Substitutions in an antibody Fv against ModE

The starting design was an antibody Fv set against a mostly helical surface of ModE, a DNA-binding transcriptional regulator from Bacillota. All structures and binding effects described here were computed, not measured.

Target sequence, possibly a single domain of the protein: MTSNKLHPVLTVRFYNSEKCFGPGLARLLLCVNDLKSLRAAAASMEMAYSKAWRIVKQSEAALGFKLLLRTTGGRHGGGAVLTSEAKTLLEKYSAYVLKLEEDGQKLFEEMFNQ

Starting design: VH: QVQLQESGPGLVKPSETLSLTCTVSGFDLFINGLHWVRQAPGKGLEWLGVIHFIMAKRYNTPFTSRLTISVDTSKNQFSLKLSSVTAADTAVYYCARVDRGVLAHWGQGTLVTVSS VL: EIVLTQSPDFQSVTPKEKVTITCRASQSVKKFLHWYQQKPDQSPKLLIKHASELQSGIPSRFSGSGSGTDFTLTINSLEAEDAATYYCQQDLKTPYTFGQGTKLEIK

The two are predicted to dock like this:
């Protein structure tokens, strides 16, 4: 009965003149932080490594700061760690999304499910 | 199907750290939040905190100095650590997930007893 | 913190009777008040969400009403399986809080 009821799904993206940051890149960076490898992180998301690099480089250019630092000795290439700027951005993005989802669910309930 | 299963030590000595895990399936760890709730024997329910998007955390005020909620994405596991435990921390501990704004999916709970 | 106070703390009831449980919030929670049923050795089960919306799979003898600070859970014709502890819960503001519980027993 209630399975057909409308509910919101939010996707949060940041732009300046170009797309700077969104949930796909956030997930990729979280995987890099866990796996210490962009190649491994991309593989875990079933994303081509070249696409992962392109997304990171495009975001860095738009943001004006680095998101990744390369590390030596990655077995299959792609050893990487997050910069402090990337960690801060992720923390703020995550907190921003949590607040929006909480408020958004309540706003939707008030406006659409009388 | 969303499934949640708590696992813990059963018995913890006073002053030590209580450590629990919640193994999850059927939802995306990176998008959905996971909540922890406890219930002392014969008592009511107490919300402990939430972790969302594996990084954003919010704790109930009395626990901010003792509680750590975390996730291991490779194992689909959320963790709770509560330091410096006393008998007052004896409870059944639940992990729970929001569905459409409401805590609708609960694990079976795991009893942790704090005793010498 | 928003305190939820339930009444009564316990009630012994006869099958087929109507049962009413109240929940009072220390400040308005609008309609963001939910009701749970908990049987011994089981996890809480969601019954009513947003004050009055029946959760899927819950019998129609359960209903909820209210808004703001005063809320009611009603069981129109009590069945033996409804013997349990009932909790109200608010999620308008963190920390999320629960009422102290209402235990229903069958006479």
């Amino acid at each position: 009965m209630t399975s057909n009821k409308l509910h919101p799904v939010l996707t949060v993206r940041f732009y300046n003149s170009e797309k700077c940051f969104g949930p796909g890149l956030a997930r990729l960076l979280l995987c890099v932080n866990d796996l210490k490898s962009l190649r491994a992180a991309a593989a875990s998301m079933e994303m081509a490594y070249s696409k992962a690099w392109r997304i990171v480089k495009q975001s860095e250019a738009a943001l004006g700061f680095k998101l990744l630092l390369r590390t030596t000795g990655g077995r299959h290439g792609g050893g990487a760690v997050l910069t402090s700027e990337a960690k801060t951005l992720l923390e703020k993005y995550s907190a921003y999304v949590l607040k929006l989802e909480e408020d958004g669910q309540k706003l939707f309930e008030e406006m659409f499910n009388q | 199907q969303v499934q949640l299963q708590e696992s813990g030590p059963g018995l913890v000595k006073p002053s030590e750290t209580l450590s629990l895990t919640c193994t999850v399936s059927g939802f995306d760890l990176f998008i959905n939040g996971l909540h922890w709730v406890r219930q002392a024997p014969g008592k009511g329910l107490e919300w402990l905190g939430v972790i969302h998007f594996i990084m954003a955390k919010r704790y109930n005020t009395p626990f901010t100095s003792r509680l750590t909620i975390s996730v291991d994405t490779s194992k689909n596991q959320f963790s709770l650590k509560l330091s410096s435990v006393t008998a007052a921390d004896t409870a059944v501990y639940y992990c729970a997930r929001v569905d459409r704004g409401v805590l609708a999916h609960w694990g079976q709970g795991t009893l942790v007893t704090v005793s010498s | 913190e928003i305190v939820l106070t339930q009444s009564p703390d316990f009630q012994s009831v006869t099958p087929k009777e109507k049962v009413t449980i109240t929940c009072r919030a220390s400040q308005s929670v609008k309609k963001f008040l939910h009701w749970y049923q908990q049987k011994p050795d089981q996890s809480p089960k969601l019954l009513i969400k947003h004050a009055s919306e029946l959760q899927s799979g819950i019998p129609s003898r359960f209903s909820g009403s209210g808004s703001g600070t005063d809320f009611t859970l009603t069981i129109n014709s009590l069945e033996a399986e409804d013997a349990a502890t009932y909790y109200c819960q608010q999620d308008l503001k963190t920390p999320y809080t629960f009422g102290q519980g209402t235990k229903l027993e069958i006479k």

Numbering is sequential along each chain rather than by an antibody scheme.

Heavy-chain CDR-H2 lay across a largely nonpolar patch that included target L30, L90, Y93, S94 and L98. Around it, heavy-chain D28 and R58 formed salt bridges with target R27 and E102, respectively, and heavy-chain T73 hydrogen-bonded to target D34. Heavy-chain R100 in CDR-H3 reached target T2 and H7. The light chain covered a charged area made up of target K5, K106, E109 and E110.

Each mutant was compared with the baseline, meaning the best design up to that point. Its substitutions were carried forward only if it became the new baseline.

1. Light-chain L54D replaced a CDR-L2 leucine that only grazed target T2. In silico, the mutant's affinity was on par with the baseline. The aspartate made no lasting contact with the target, so the position was probably too peripheral for the new charge to matter.

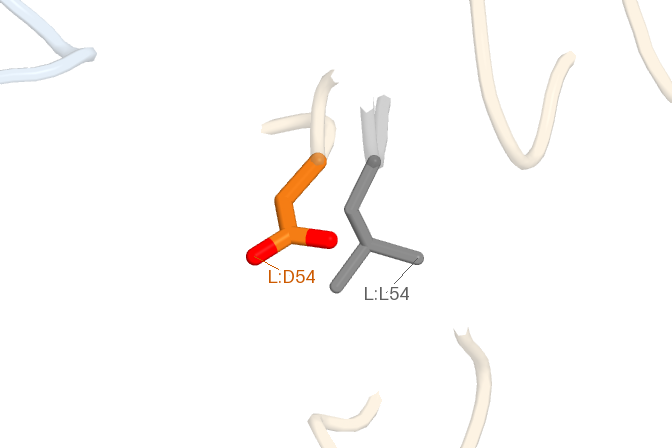
Light-chain L54D, with the old side chain gray and the new one orange; target residues, blue in close-ups, are too distant to appear here. Throughout, dashed lines are the polar contacts of just the one model drawn; a bond that most other predictions lack is treated as absent in the text.

2. Light-chain F32E put a carboxylate in place of a CDR-L1 ring that rested against target K106, E109 and E110. With this substitution, binding was predicted to weaken sharply. No reliable pose emerged, so the new contacts were unknown. A likely explanation is that the change removed a broad packing surface and brought negative charge up to two target glutamates.

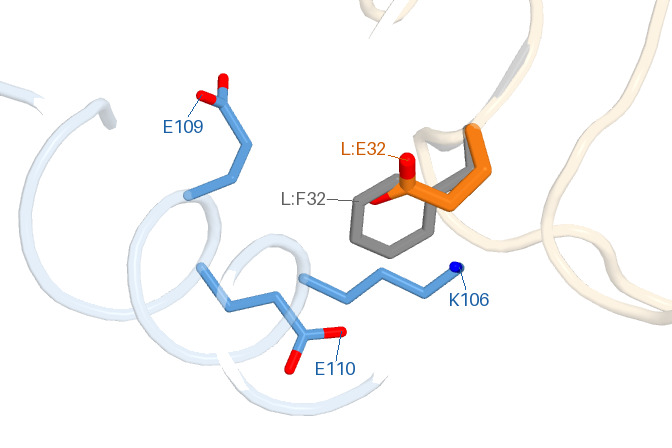
Light-chain F32E, overlaid on the baseline pose beside target K106, E109 and E110.

3. Heavy-chain I31S shortened a CDR-H1 residue that had marginal contact with target E101. When it was modeled, the stability of the complex was essentially unaffected. Serine found no steady partner, and the isoleucine had apparently contributed little.

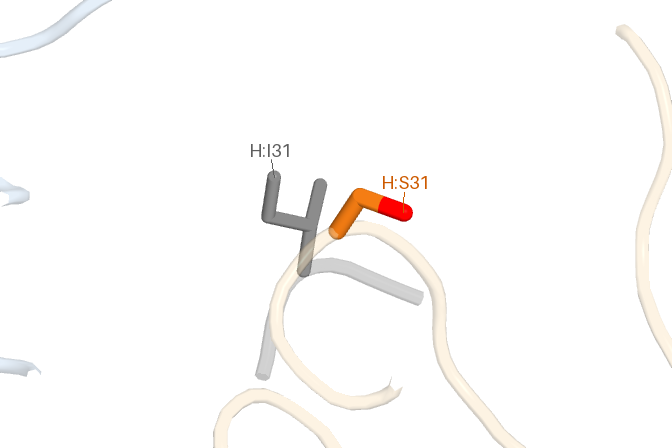
Heavy-chain I31S, with no target residue near enough to be drawn.

4. Heavy-chain M55I changed the CDR-H2 methionine lying against target L30, L90 and E91. Predicted binding stayed about the same. Isoleucine kept those neighbors and added target S94, which suggested that a branched hydrophobic side chain could do the same job as a flexible one.

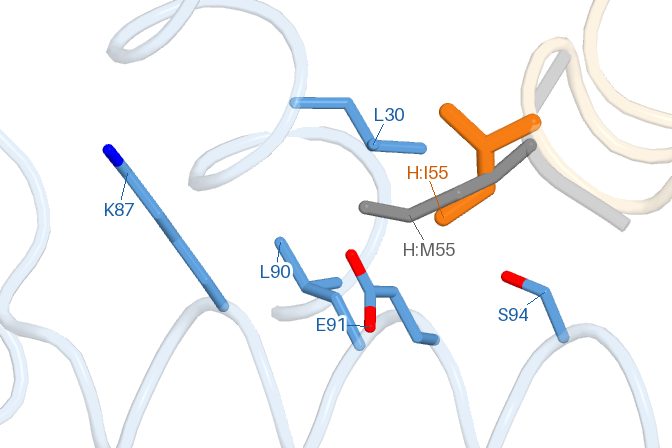
Heavy-chain M55I among target L30, K87, L90, E91 and S94.

5. Heavy-chain M55V put a smaller branched residue where methionine met target L30, L90 and E91. The computed result was no real change from the baseline. Valine touched target L30 and E91 but not L90, and heavy-chain D72 came near the like-charged target D34. The site seemed to tolerate some loss of nonpolar bulk.

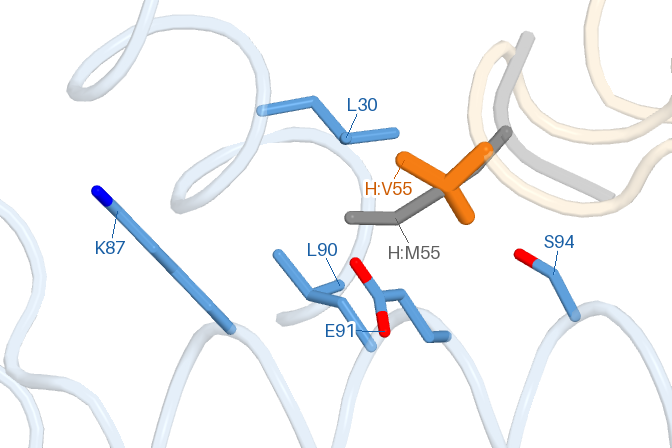
Heavy-chain M55V with target L30, K87, L90, E91 and S94.

6. Heavy-chain M55K introduced a positive charge at the same spot, beside target L30, L90 and E91. In silico, affinity declined relative to the baseline. Lysine held no steady contact, even with target E91. Nearby packing shifted too: heavy-chain F30 traded target C31 for P23, and heavy-chain F53 lost target A26. Since isoleucine and valine were tolerated, the likely problem was the cost of taking a charged group out of water and placing it against leucines.

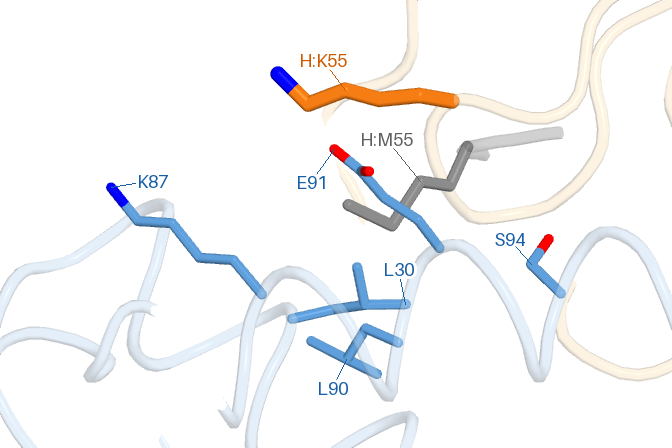
Heavy-chain M55K near target L30, K87, L90, E91 and S94.

7. Light-chain K49R altered a framework lysine that brushed target T2. With arginine there, binding was expected to stay about the same. The new side chain did not settle on the target, consistent with a charge-conserving swap at the fringe of the interface.

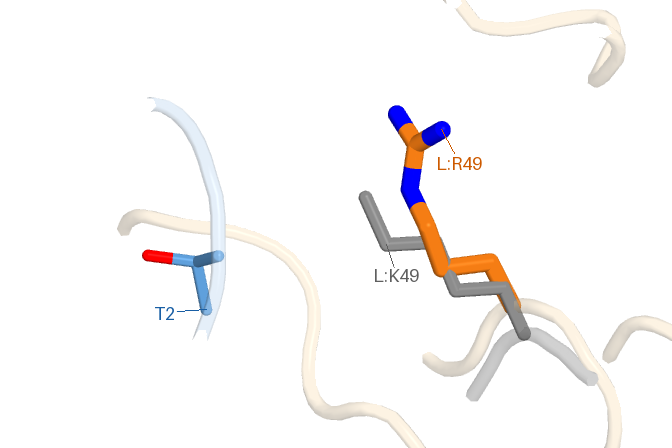
Light-chain K49R and target T2.

8. Heavy-chain G33R, H52F and M55I were made together. G33 in CDR-H1 had no steady contact, H52 in CDR-H2 touched target L98 and hydrogen-bonded to target E101, and M55 lay against target L30, L90 and E91. When the mutant was modeled, the complex was stabilized, and all three substitutions entered the baseline. Heavy-chain R33 packed against target L98 and E102, heavy-chain F52 covered target V97, L98 and E101, and heavy-chain I55 added target S94. Fuller coverage around target L98 plausibly outweighed the lost hydrogen bond. M55I alone had been neutral, which pointed toward the other two substitutions, but their contributions could not be separated.

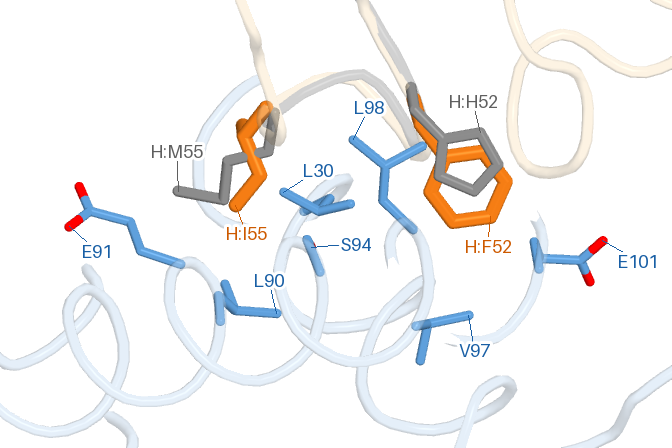
Heavy-chain M55I and H52F with target L30, L90, E91, S94, V97, L98 and E101.

9. Light-chain E53Q neutralized a CDR-L2 glutamate that packed and formed a salt bridge with target K5 while sitting close to target E109. Predicted binding was essentially unaffected. Glutamine gave up target K5 and hydrogen-bonded to target E109, so the lost attraction may have been offset by the new bond and the relief of repulsion.

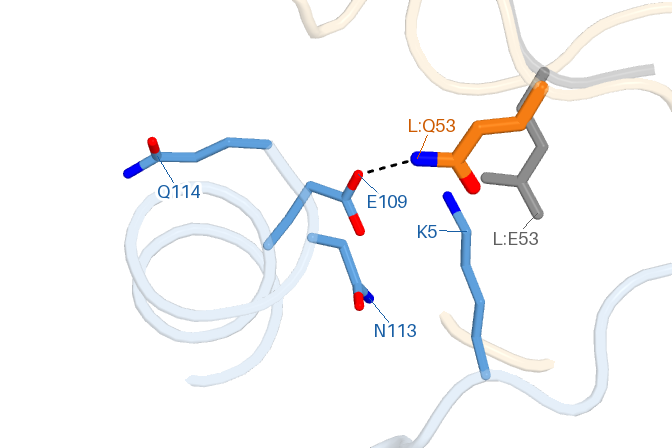
Light-chain E53Q with target K5, E109, N113 and Q114.

10. Heavy-chain F30Y, F52R and G101R were combined. F30 had rested on target R27 and L30, F52 on target V97, L98 and E101, and G101 in CDR-H3 had just reached target Q105. The prediction was a large regression from the baseline. The mutant had no dependable pose. Either arginine could have brought unsuitable bulk or charge, but this mutant alone could not show which substitution was responsible.

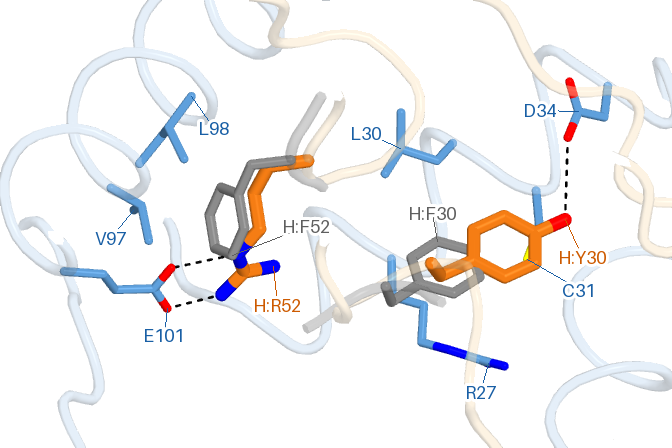
Heavy-chain F30Y and F52R with target R27, L30, C31, D34, V97, L98 and E101.

11. Light-chain K31I removed a CDR-L1 lysine that engaged target E109 through packing, a salt bridge and a hydrogen bond to its backbone. In silico, affinity remained level with the baseline. Isoleucine leaned on target Q114 instead, and heavy-chain R100 gained a hydrogen bond to target H7. These contacts may have compensated, or the salt bridge may have been worth little, as is common where water competes.

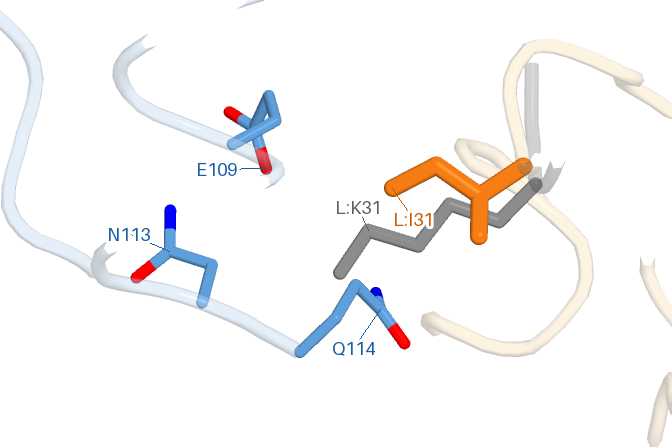
Light-chain K31I beside target E109, N113 and Q114.

12. Heavy-chain I54W enlarged a CDR-H2 residue whose only packing partner was target L30. With tryptophan introduced, binding was predicted to improve, and this mutant became the baseline. The indole spanned target R27, L30 and C31, while neighboring heavy-chain F53 left target A26 and L30 and picked up V97. The gain probably came from the broad ring covering more of the helix than isoleucine could reach.

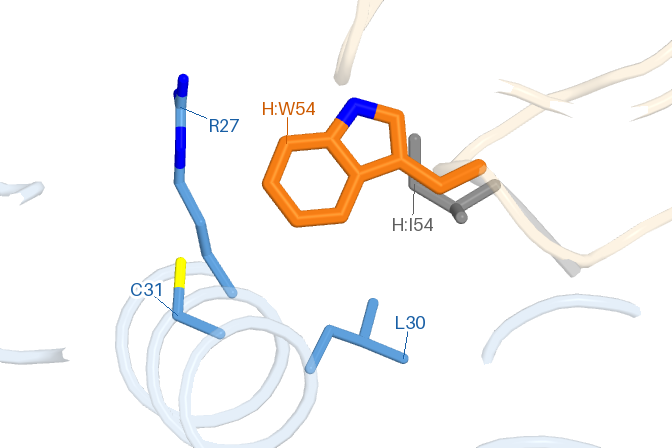
Heavy-chain I54W with target R27, L30 and C31.

13. Heavy-chain G101R was made on its own, at the glycine that skimmed target Q105. When it was modeled, the complex was severely destabilized. No trustworthy pose was found, possibly because the loop had no room for a long, charged side chain. This substitution could have been enough to explain mutant 10, leaving the individual effects of heavy-chain F30Y and F52R unknown.

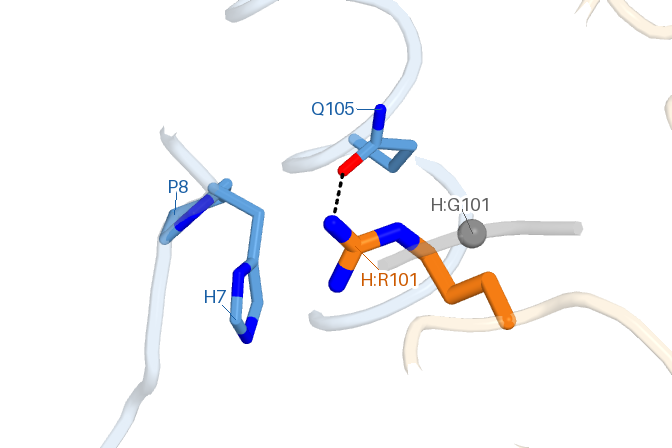
Heavy-chain G101R with target H7, P8 and Q105.

14. Heavy-chain A56M lengthened a CDR-H2 alanine that sat against target S94 and L98. Predicted binding was greatly diminished. Methionine kept both contacts and added target A95, but heavy-chain R33 lost its packing on target E102, as did heavy-chain F52 on target E101. The larger side chain may have acted as a wedge, lifting its neighbors off a helix that alanine already fitted closely.

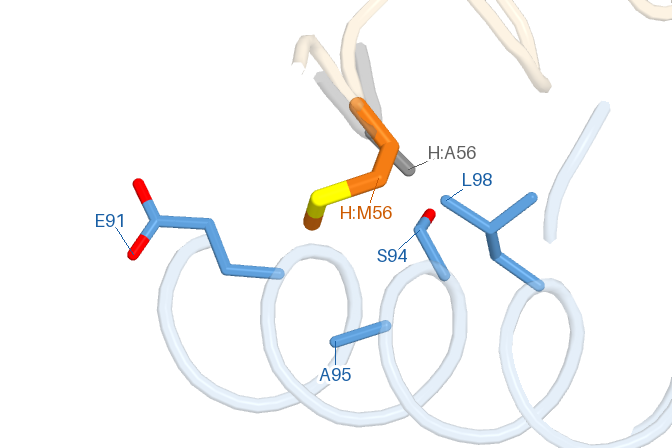
Heavy-chain A56M among target E91, S94, A95 and L98.

15. Light-chain E53Q was repeated on the baseline that now carried heavy-chain W54, with the glutamate still paired to target K5 and close to target E109. The computed result was no appreciable change. Glutamine again exchanged the salt bridge for a hydrogen bond to target E109, apparently an even trade in both backgrounds.

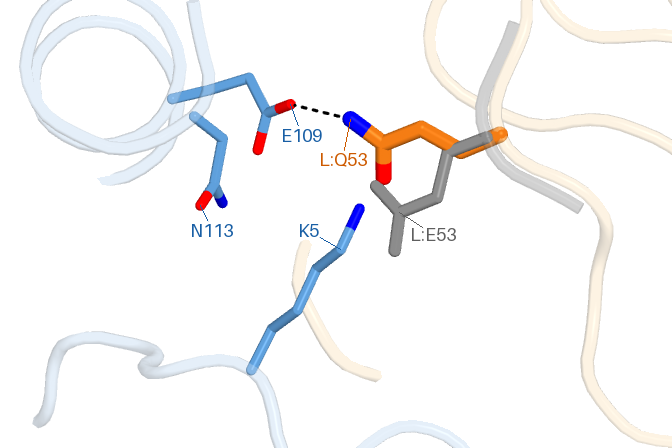
Light-chain E53Q beside target K5, E109 and N113.

16. Heavy-chain G101A added a methyl group to the glycine that lightly touched target Q105. In silico, affinity was comparable to the baseline. Alanine packed against target Q105, while heavy-chain R100 lost its backbone hydrogen bond to that residue. A small side chain seemed to fit, with the two changes roughly canceling.

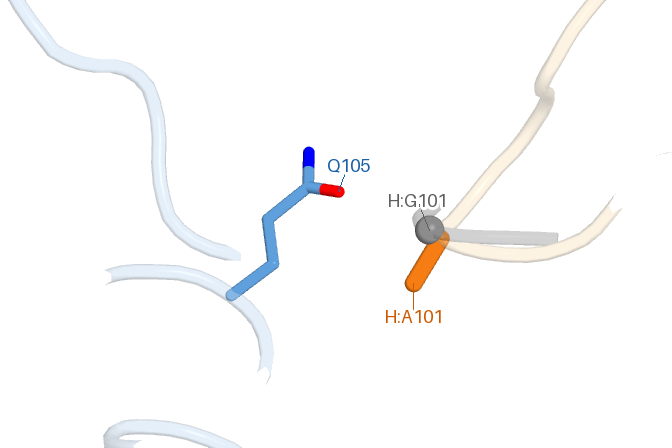
Heavy-chain G101A and target Q105.

17. Heavy-chain G101K placed lysine at the same glycine, on the edge of target Q105. With this substitution, binding was predicted to weaken drastically, and the Fv could not be placed with confidence. Because alanine was tolerated while arginine and lysine were not, length or positive charge was a likelier cause than a strict need for glycine's flexibility.

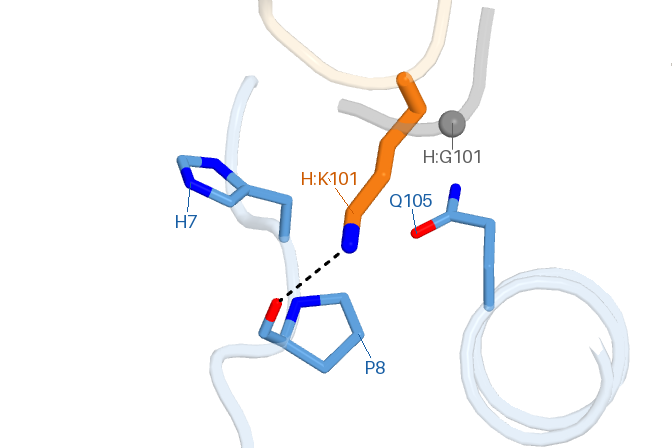
Heavy-chain G101K with target H7, P8 and Q105.

18. Heavy-chain F53M replaced a CDR-H2 ring lying on target Y93, S94 and V97. When it was modeled, the complex was stabilized, and the mutant became the baseline. Methionine touched the same residues, and heavy-chain T73 regained the hydrogen bond to target D34 seen in the starting design. The contacts did not clearly explain the gain, though a flexible side chain may have let the loop settle more comfortably.

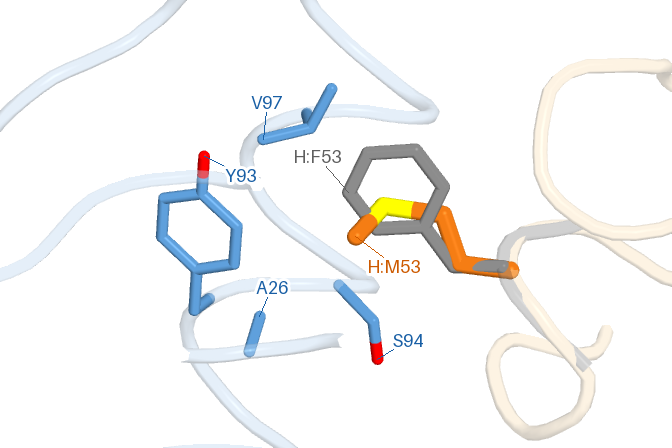
Heavy-chain F53M with target A26, Y93, S94 and V97.

The best design overall was mutant 18, which carried heavy-chain G33R, H52F, F53M, I54W and M55I with the light chain unchanged. Its interface was modeled with confidence, and its predicted binding was far better than that of the starting design.

Final design: VH: QVQLQESGPGLVKPSETLSLTCTVSGFDLFINRLHWVRQAPGKGLEWLGVIFMWIAKRYNTPFTSRLTISVDTSKNQFSLKLSSVTAADTAVYYCARVDRGVLAHWGQGTLVTVSS VL: EIVLTQSPDFQSVTPKEKVTITCRASQSVKKFLHWYQQKPDQSPKLLIKHASELQSGIPSRFSGSGSGTDFTLTINSLEAEDAATYYCQQDLKTPYTFGQGTKLEIK

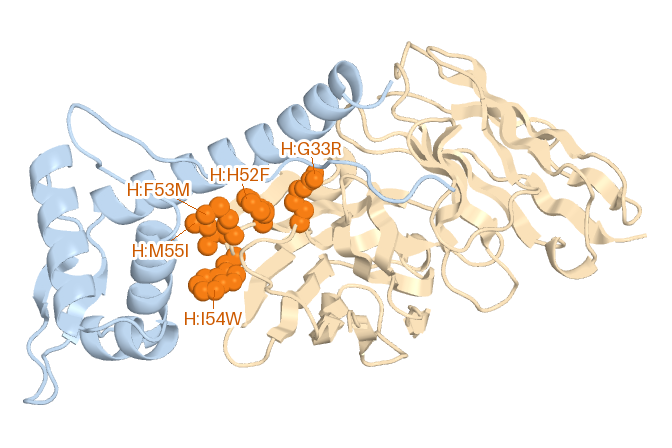
The whole final complex, with the target pale blue, the binder pale orange and the side chains that differ from the start as orange spheres.

Against this target, the predictions favored a hydrophobic CDR-H2 fitted closely to the helices bearing target L30 and L90 through L98. On the heavy chain, that meant tryptophan at 54, methionine at 53, a nonpolar residue at 55 (methionine, isoleucine or valine) and a small one, alanine, at 56. Heavy-chain R33 and F52, both against target L98, were favored as part of a combination. Heavy-chain 101 was best left small, as glycine or alanine.

On the light chain, the predictions favored keeping the F32 ring against target K106, E109 and E110, whereas the salt bridges of light-chain K31 and E53 could each be traded for other contacts. Heavy-chain D28 and R58 still paired with target R27 and E102 in the final design, though their importance was never tested. The changes predicted to weaken binding, and so the ones to avoid, were lysine at heavy-chain 55, the bulk of methionine at heavy-chain 56, a long basic side chain at heavy-chain 101 and glutamate at light-chain 32.